The target is a rhodanese-related sulfurtransferase from Actinomycetes.

Target sequence: MTEATITRLLAEARRGLDRLTPADAYVAQQGGALLVDVRREDQRERFGAPPGALPIDLTILEWRLDPTSPWRLPLAVAGLRPVVFCQEGFSSSLAAARLQALGLTGATDIDGGFGAWAAAGLPVADTLPERVF

Starting antibody Fv, numbered sequentially along each chain: VH: QVQLVQSGSELKKPGASVKVSCKASEYTPTILPINWVKQAPGQGFEWMGWIIIKTGKPTYAQGFTGRFVFSLDTSVSTAYLQISSLKAEDTATYYCANWLSYKKSYWGQGTTVTVSS VL: DVVMTQTPPSLPVNPGEPASISCRSSQSVTTSSGNSYLHWYLQKPGQSPQLLIYKASNRYSGVPDRFSGSGSGTDFTLKISWVEAEDVGVYFCSQSLLLPYTFGGGTKLEIK

This is the structural model for those sequences.
């Protein structure tokens, strides 16, 4: 049986990540880590979001968070700890690995994504934050 | 190296209050909360909740939302657990621990609170 | 709350023999990515608990390789391939996926 290439690449990306449970991510956020929501806008509208999470489109993520990028957000400084999440915790692992490759060595993602966050009974806001373009 | 030293054991009557201290030796990792855990005699552990060191924000497990208060005095690197209106069922050893989930853990030696008439 | 049920509650063992401890959770503690947030602690007499196995099967730093963990979903096992006198104490499973964190009732390992 042949393993799908994306499954192997995901496993490789995750080997470098100190992935967080939803509760771990909540504590990290309280300690200054940045929750980064890479879900589609319709998912945020439908399911809500963790309070204080910053939505950034996956297509621009690296440019906005790379501390050396001329397009960086003001908060994108050396030492930033992005905690990326998607709905189920797959694409966020790939994104977190790319952010580590940029030099954000504290970057990681939420195991199980927003789905696991909500199931854990952690705070969910139904107010949509302004998207980063 | 973090070392957590808790205050000594206490014998209390029902209705009294107790304040357990948990002092860190030098540095406390601020990215890890201070957890409080109850171990009743001969029993397993009950997670009571945690307090975030950087913000002082407590979170309590549902069974510990009333008579239990977590606090910090960062000037002396000390966390506190206060239990008011003590009941016989509060008889236990209480641990403070600087850990998150399964990662890096520093546990205090435990403080036994005995509530009897 | 996730209820963690350990068996047996007491486990007398001769030195040099294997030991096996079971932990069952009332809800899955395994995420969609396959990580099981089920951990094993040892509390030696008069001591605070110490981590042995994290995420079902990973030995913590400094833990002898005679300790191993397995399982997923709701059913987990801790095995000691060869019991030594220093292994005496109470073993607890715990889960850290859902709040509140919860612990098993413990298994007391004793030398016969």
């Amino acid at each position: 049986m042949t393993e799908a290439t994306i499954t192997r690449l995901l496993a490789e990306a995750r080997r470098g990540l100190d992935r967080l449970t939803p509760a771990d991510a909540y504590v990290a956020q309280q300690g200054g880590a940045l929750l980064v929501d890479v879900r589609r806008e319709d998912q945020r509208e439908r399911f809500g979001a963790p309070p204080g999470a910053l939505p950034i489109d996956l297509t621009i993520l690296e440019w906005r968070l790379d501390p050396t990028s001329p397009w960086r957000l003001p908060l994108a400084v050396a030492g930033l700890r992005p905690v990326v999440f998607c709905q189920e915790g797959f694409s966020s692992s790939l994104a977190a690995a790319r952010l580590q490759a940029l030099g954000l060595t504290g970057a990681t993602d939420i195991d199980g994504g927003f789905g696991a966050w909500a199931a854990a009974g952690l705070p969910v806001a139904d107010t949509l934050p302004e998207r980063v373009f | 190296q973090v070392q957590l030293v808790q205050s000594g054991s206490e014998l209390k009557k029902p209705g009294a209050s107790v304040k357990v201290s948990c002092k860190a030796s030098e540095y406390t990792p601020t990215i890890l909360p201070i957890n409080w855990v109850k171990q009743a005699p001969g029993q397993g552990f009950e997670w009571m909740g945690w307090i975030i060191i950087k913000t002082g924000k407590p979170t309590y497990a549902q069974g510990f939302t009333g008579r239990f208060v977590f606090s910090l005095d960062t000037s002396v690197s000390t966390a506190y657990l206060q239990i008011s209106s003590l009941k016989a069922e509060d008889t236990a050893t209480y641990y403070c621990a600087n850990w998150l989930s399964y990662k890096k853990s520093y546990w205090g030696q435990g403080t036994t609170v005995t509530v009897s008439s | 709350d996730v209820v963690m049920t350990q068996t047996p509650p007491s486990l007398p063992v001769n030195p040099g023999e294997p030991a096996s401890i079971s932990c069952r959770s009332s809800q899955s503690v395994t995420t969609s990515s396959g990580n099981s947030y089920l951990h094993w602690y040892l509390q030696k007499p008069g001591q605070s608990p110490q981590l042995l196995i994290y995420k079902a099967s990973n030995r913590y730093s400094g833990v002898p390789d005679r300790f191993s963990g397995s399982g997923s979903g709701t059913d987990f096992t801790l095995k000691i391939s060869w019991v030594e006198a220093e292994d005496v104490g109470v073993y607890f499973c715990s889960q850290s996926l859902l709040l509140p964190y919860t612990f098993g009732g413990g298994t007391k390992l004793e030398i016969k």

Every structure and outcome described here was computed, and none rests on a binding measurement.

The first candidate carried heavy-chain I31L, in CDR-H1, where the isoleucine grazed the target's V27 and R81. Computed binding stayed level, and the starting design remained the parent. The leucine packed against target G31 instead, apparently trading one peripheral contact for another of similar worth.

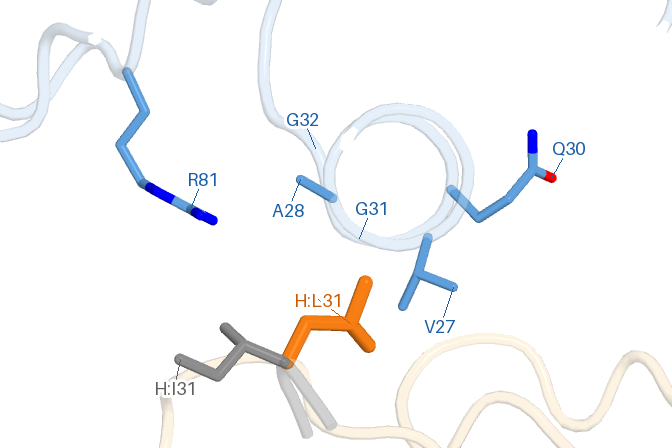
Heavy-chain I31L near target V27, G31 and R81, with the old side chain in gray, the new one in orange and target residues in blue. Each close-up shows one of several predicted models, with close polar atoms joined by dashes; only those that persist from model to model count as bonds in the text.

Heavy-chain W99F changed a CDR-H3 tryptophan that had no lasting contact with the target. Computed binding went up, making this candidate the parent. The phenylalanine made no lasting contact either, and heavy-chain L100 stopped packing on target D24. The contacts do not explain the gain, though a smaller ring may have let the loop settle differently.

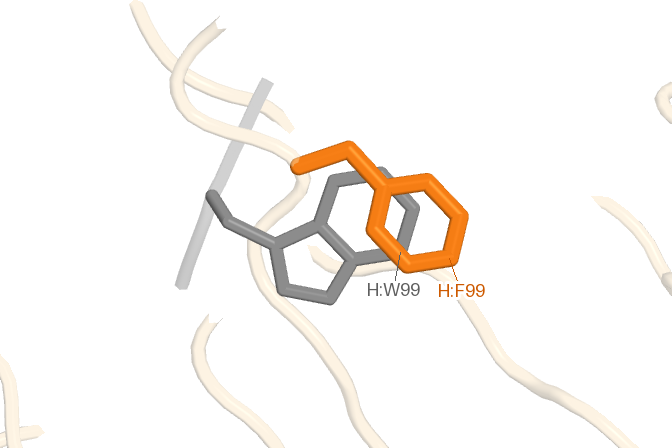
Heavy-chain W99F, with no target residue close enough to draw.

In CDR-H2, heavy-chain I52Y replaced an isoleucine that rested on V27 and Q30 of a target helix. Computed binding went down sharply, and the parent was kept. The complex could not be modelled with confidence, so the new contacts are unknown. A long, rigid ring may have been too large for the space against the helix.

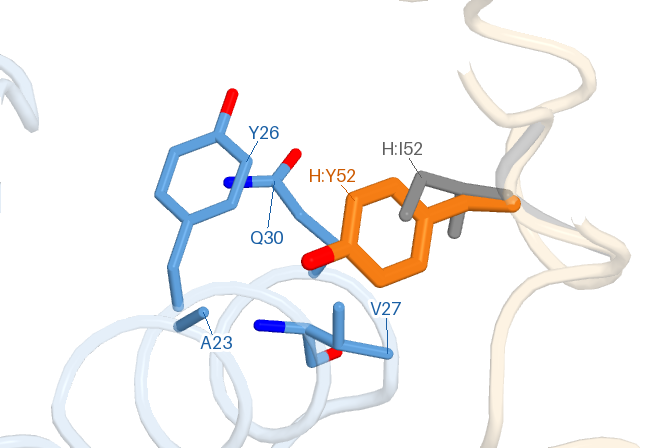
Heavy-chain I52Y laid onto the parent's pose, beside target A23, Y26, V27 and Q30.

Next came heavy-chain P33E, at a CDR-H1 proline that also lay against target V27. With it, computed binding went up, and the substitution was carried forward alongside W99F. The glutamate still packed on V27, and heavy-chain L32 now joined it. Meanwhile heavy-chain K57 lost its hydrogen bond to target Y26, and heavy-chain K103 its salt bridge with target D18. Removing the proline's backbone constraint may have let the loop cover the valine better. No charged partner for the glutamate appeared.

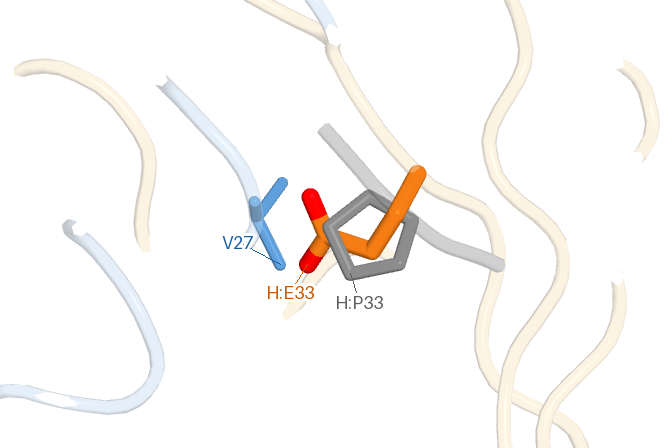
Heavy-chain P33E beside target V27.

Light-chain Y37N altered a CDR-L1 tyrosine that packed on target T21 and D111 and hydrogen-bonded to D111. The candidate's computed binding went down, so it was set aside. The asparagine only brushed T21, and light-chain S32 lost its hydrogen bond to the backbone of target E88. Although asparagine can donate hydrogen bonds, it was probably too short to stand in for the tyrosine.

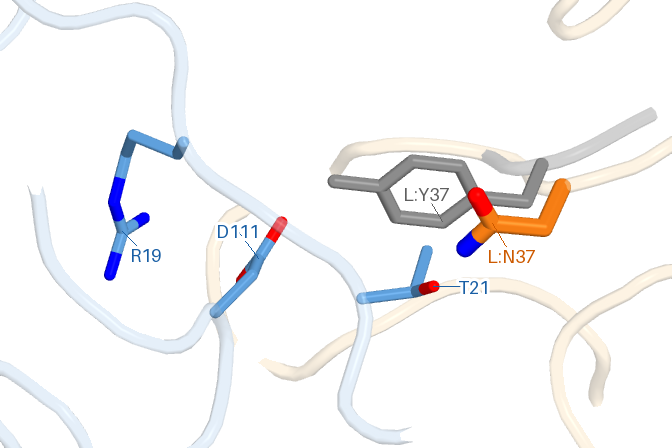
Light-chain Y37N with target R19, T21 and D111.

Heavy-chain Y102G removed a CDR-H3 side chain that leaned on target D18. Computed binding went up, and the new parent held W99F, P33E and Y102G. The glycine had no persistent contact with the target, but the salt bridge between neighboring heavy-chain K103 and D18 was present again in this design. Losing the ring and freeing the backbone may have helped the lysine reach the aspartate, a more natural partner for it than for an aromatic ring.

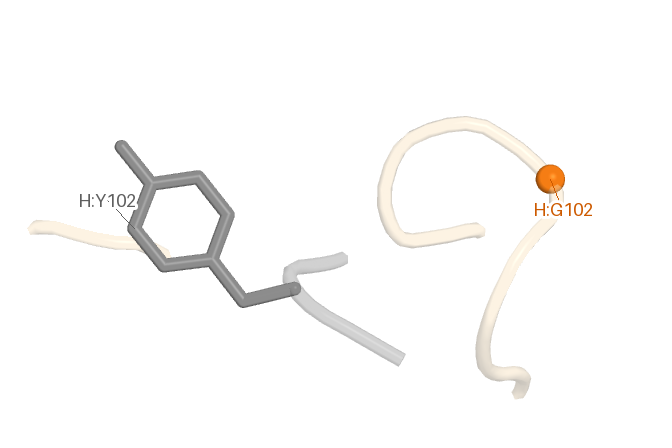
Heavy-chain Y102G, with the old binder laid onto the new pose and no target residue near enough to draw.

In the same loop, heavy-chain S101D replaced a serine in faint contact with target D24. This time computed binding went down, and the parent stood. The new aspartate sat close to both D18 and D24 of the target. Repulsion between like charges is the likely cause, since the neutral serine could occupy this acidic patch without that cost.

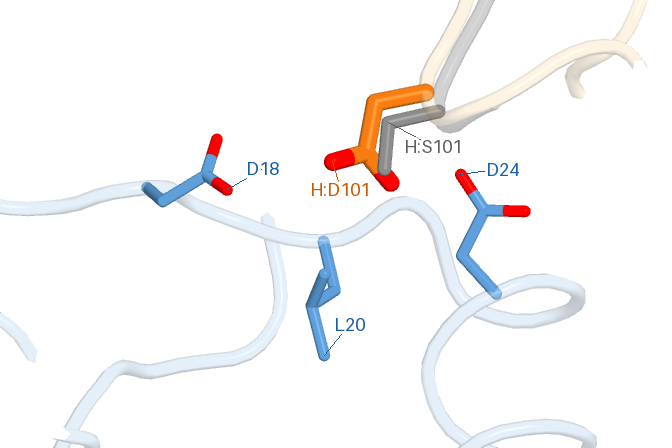
Heavy-chain S101D near target D18, L20 and D24.

Heavy-chain W50I changed the CDR-H2 tryptophan that, in the parent, spread across target A23, Y26 and V27. Computed binding went down a long way, and the tryptophan stayed. Isoleucine barely reached V27, and heavy-chain I52 lost its own packing on that residue. A hydrophobic side chain alone was not enough: the broad indole probably both covered the helix face and supported its neighbor.

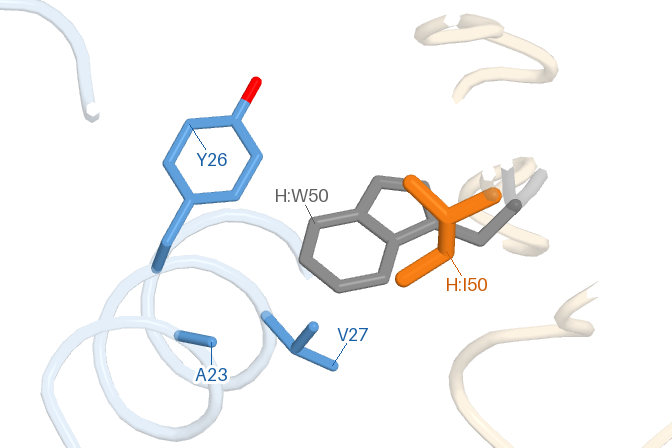
Heavy-chain W50I facing target A23, Y26 and V27.

In CDR-L3, light-chain Y101P replaced a tyrosine that packed on target A23. Computed binding went down, and the substitution was dropped. Proline kept no regular contact with the target. Lost coverage of the alanine could account for this, although proline might also have altered the loop's backbone.

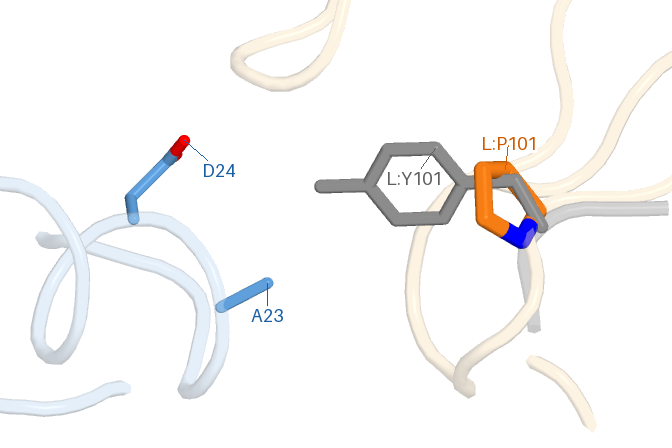
Light-chain Y101P near target A23 and D24.

Light-chain L97Y, also in CDR-L3, changed a leucine that only skimmed target P22 and A120. A steep fall in computed binding followed, leaving the parent in place. The tyrosine packed on target P22 and A116, but light-chain S32 lost its hydrogen bond to the E88 backbone. The ring may have gained its contacts at the cost of disturbing how CDR-L1 sat on the target.

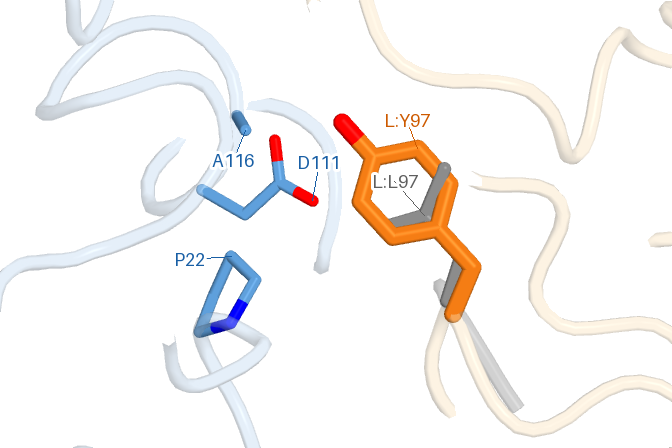
Light-chain L97Y with target P22, D111 and A116.

Light-chain T31V replaced a CDR-L1 threonine that both packed on and hydrogen-bonded to target D111. Computed binding was essentially unchanged, and the parent was retained. Valine, which has nearly the same shape but no hydroxyl, preserved the packing. The hydrogen bond went, as did the one from light-chain S33 to target R19. These bonds seem to have added little on balance, perhaps because other CDR-L1 donors still served D111.

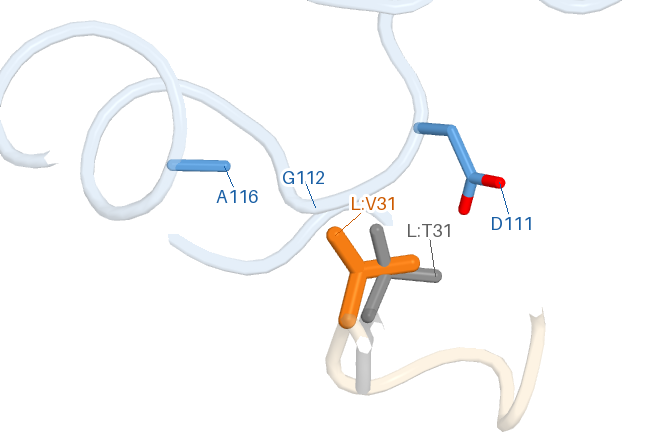
Light-chain T31V beside target D111, G112 and A116.

Light-chain L97F returned to the leucine lying lightly against target P22 and A120. Computed binding went down, though less than with tyrosine, and the candidate was not kept. Phenylalanine likewise packed on P22 and A116, but the light-chain S32 hydrogen bond survived, which may explain the milder loss. With either ring, added contact apparently failed to make up for a poorer fit.

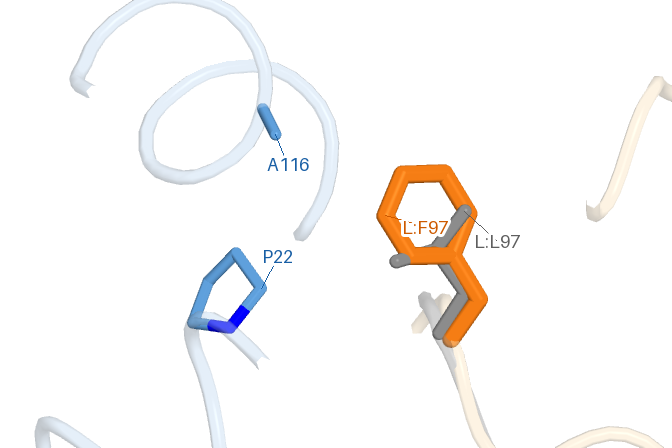
Light-chain L97F against target P22 and A116.

Light-chain Y101S revisited the tyrosine covering target A23. For this candidate computed binding went down, and the parent carried on. Like proline, serine failed to stay in touch with the target. Because serine imposes no comparable backbone constraint, the shared loss of the ring's packing is the simplest explanation for both results.

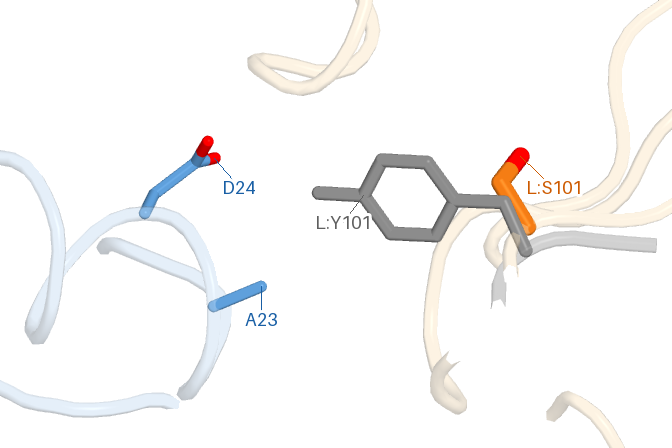
Light-chain Y101S near target A23 and D24.

Light-chain L97V shortened the leucine at the edge of target P22 and A120. Computed binding went down heavily, so the leucine was retained. Valine only grazed target T21, while light-chain S32 lost both its hydrogen bond to the E88 backbone and its packing on target F90. Since larger and smaller replacements all fared worse, leucine probably had the right shape to support the surrounding loops, despite touching the target so little.

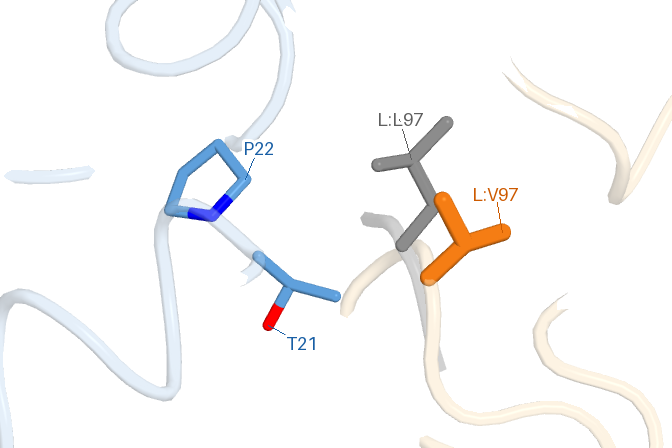
Light-chain L97V near target T21 and P22.

Light-chain Y37F removed just the hydroxyl from the tyrosine that packed on target T21 and D111 and hydrogen-bonded to D111. The result was a large drop in computed binding, and the parent was unchanged. The ring still packed on both residues, which points to the lost hydrogen bond as the cause. A carboxylate covered by a ring may be costly without that donor. Unlike the hydroxyl of light-chain T31, this one appeared hard to spare.

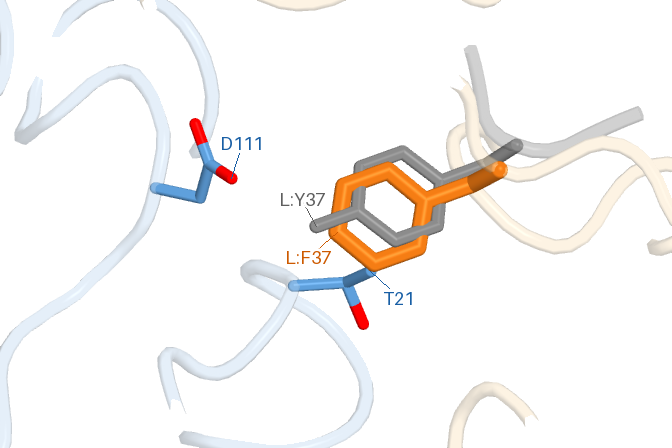
Light-chain Y37F against target T21 and D111.

Heavy-chain E33Y replaced the glutamate acquired earlier, which rested on target V27. Computed binding went down markedly, and the glutamate was kept. The tyrosine packed on V27 and formed a hydrogen bond to target D24, but the antibody shifted on the target and heavy-chain I52 came off V27. A site that accommodated proline and glutamate probably could not take the ring without displacing its neighbors.

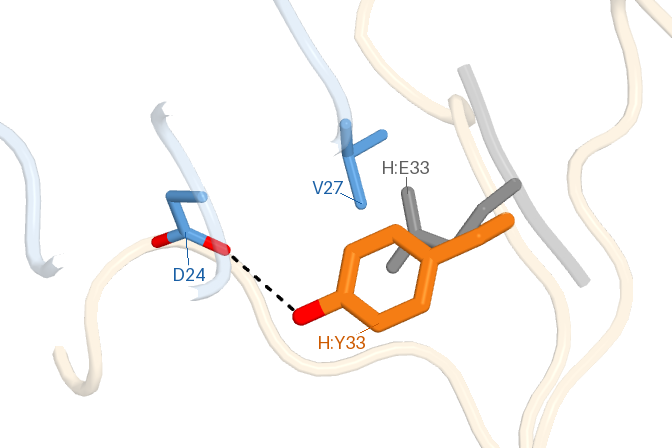
Heavy-chain E33Y with target D24 and V27.

Light-chain Y37S put a small side chain in place of the tyrosine engaging target T21 and D111. Here computed binding went down steeply, and the parent stayed. Serine scarcely touched T21, and light-chain S32 lost its hold on both the E88 backbone and F90. Taken with the asparagine and phenylalanine results, this suggests that the site needed a donor held far enough out to reach D111. The contacts do not fully explain why asparagine was the least harmful of the three.

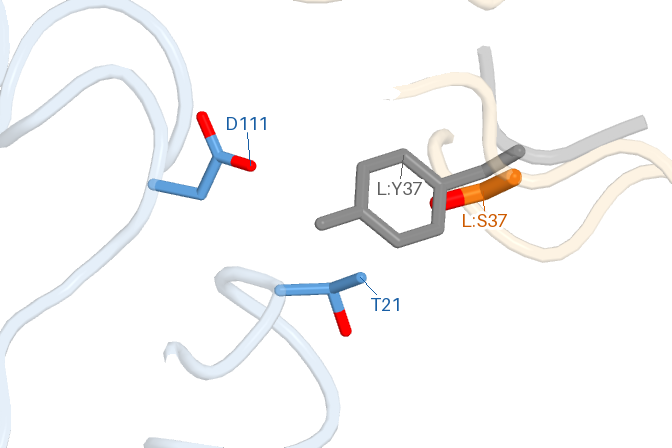
Light-chain Y37S near target T21 and D111.

The best design overall combined heavy-chain P33E, W99F and Y102G with the original light chain. Its computed binding was far above that of the starting design, although its interface was predicted with only moderate confidence.

Final sequence: VH: QVQLVQSGSELKKPGASVKVSCKASEYTPTILEINWVKQAPGQGFEWMGWIIIKTGKPTYAQGFTGRFVFSLDTSVSTAYLQISSLKAEDTATYYCANFLSGKKSYWGQGTTVTVSS VL: DVVMTQTPPSLPVNPGEPASISCRSSQSVTTSSGNSYLHWYLQKPGQSPQLLIYKASNRYSGVPDRFSGSGSGTDFTLKISWVEAEDVGVYFCSQSLLLPYTFGGGTKLEIK

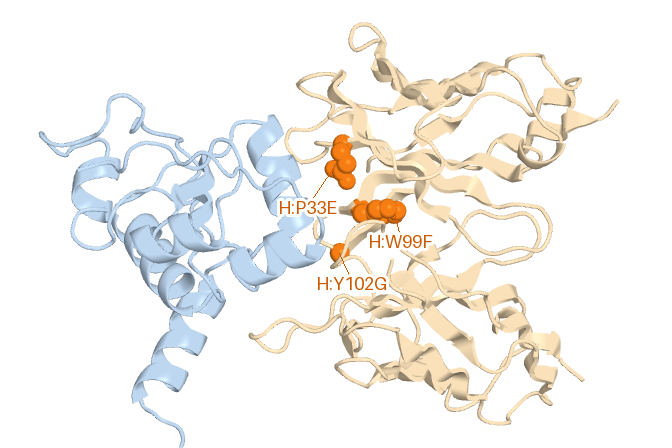
The final complex, with the target in pale blue, the antibody in pale orange and the side chains that differ from the start as orange spheres.

For this target, the predictions favored close nonpolar coverage of the helix bearing A23, Y26, V27 and Q30. That called for a broad aromatic at heavy-chain 50, a compact aliphatic at heavy-chain 52 and an aromatic at light-chain 101. Glutamate at heavy-chain 33, with heavy-chain L32 beside it, suited V27 better than proline did.

Around target D111, they favored hydrogen-bond donors from light-chain CDR-L1, above all Y37 with both its ring and its hydroxyl. Light-chain S33 and N35 also bonded to D111 but were not varied, while light-chain 31 tolerated valine. Light-chain S32 lost its contact with the target's E88 backbone in several weaker candidates, and leucine at light-chain 97 appeared to help preserve it. Light-chain L98 and the backbone of L99 added contacts with target A120.

In heavy-chain CDR-H3, the predictions preferred less bulk at positions 99 and 102, with K103 paired to target D18. They disfavored negative charge near target D18 and D24, tyrosine at heavy-chain 33 or 52, rings or a shorter side chain at light-chain 97, and trimming the aromatics that covered the helix and D111. A new contact was no guarantee of better computed binding, especially when it came at the expense of those already in place.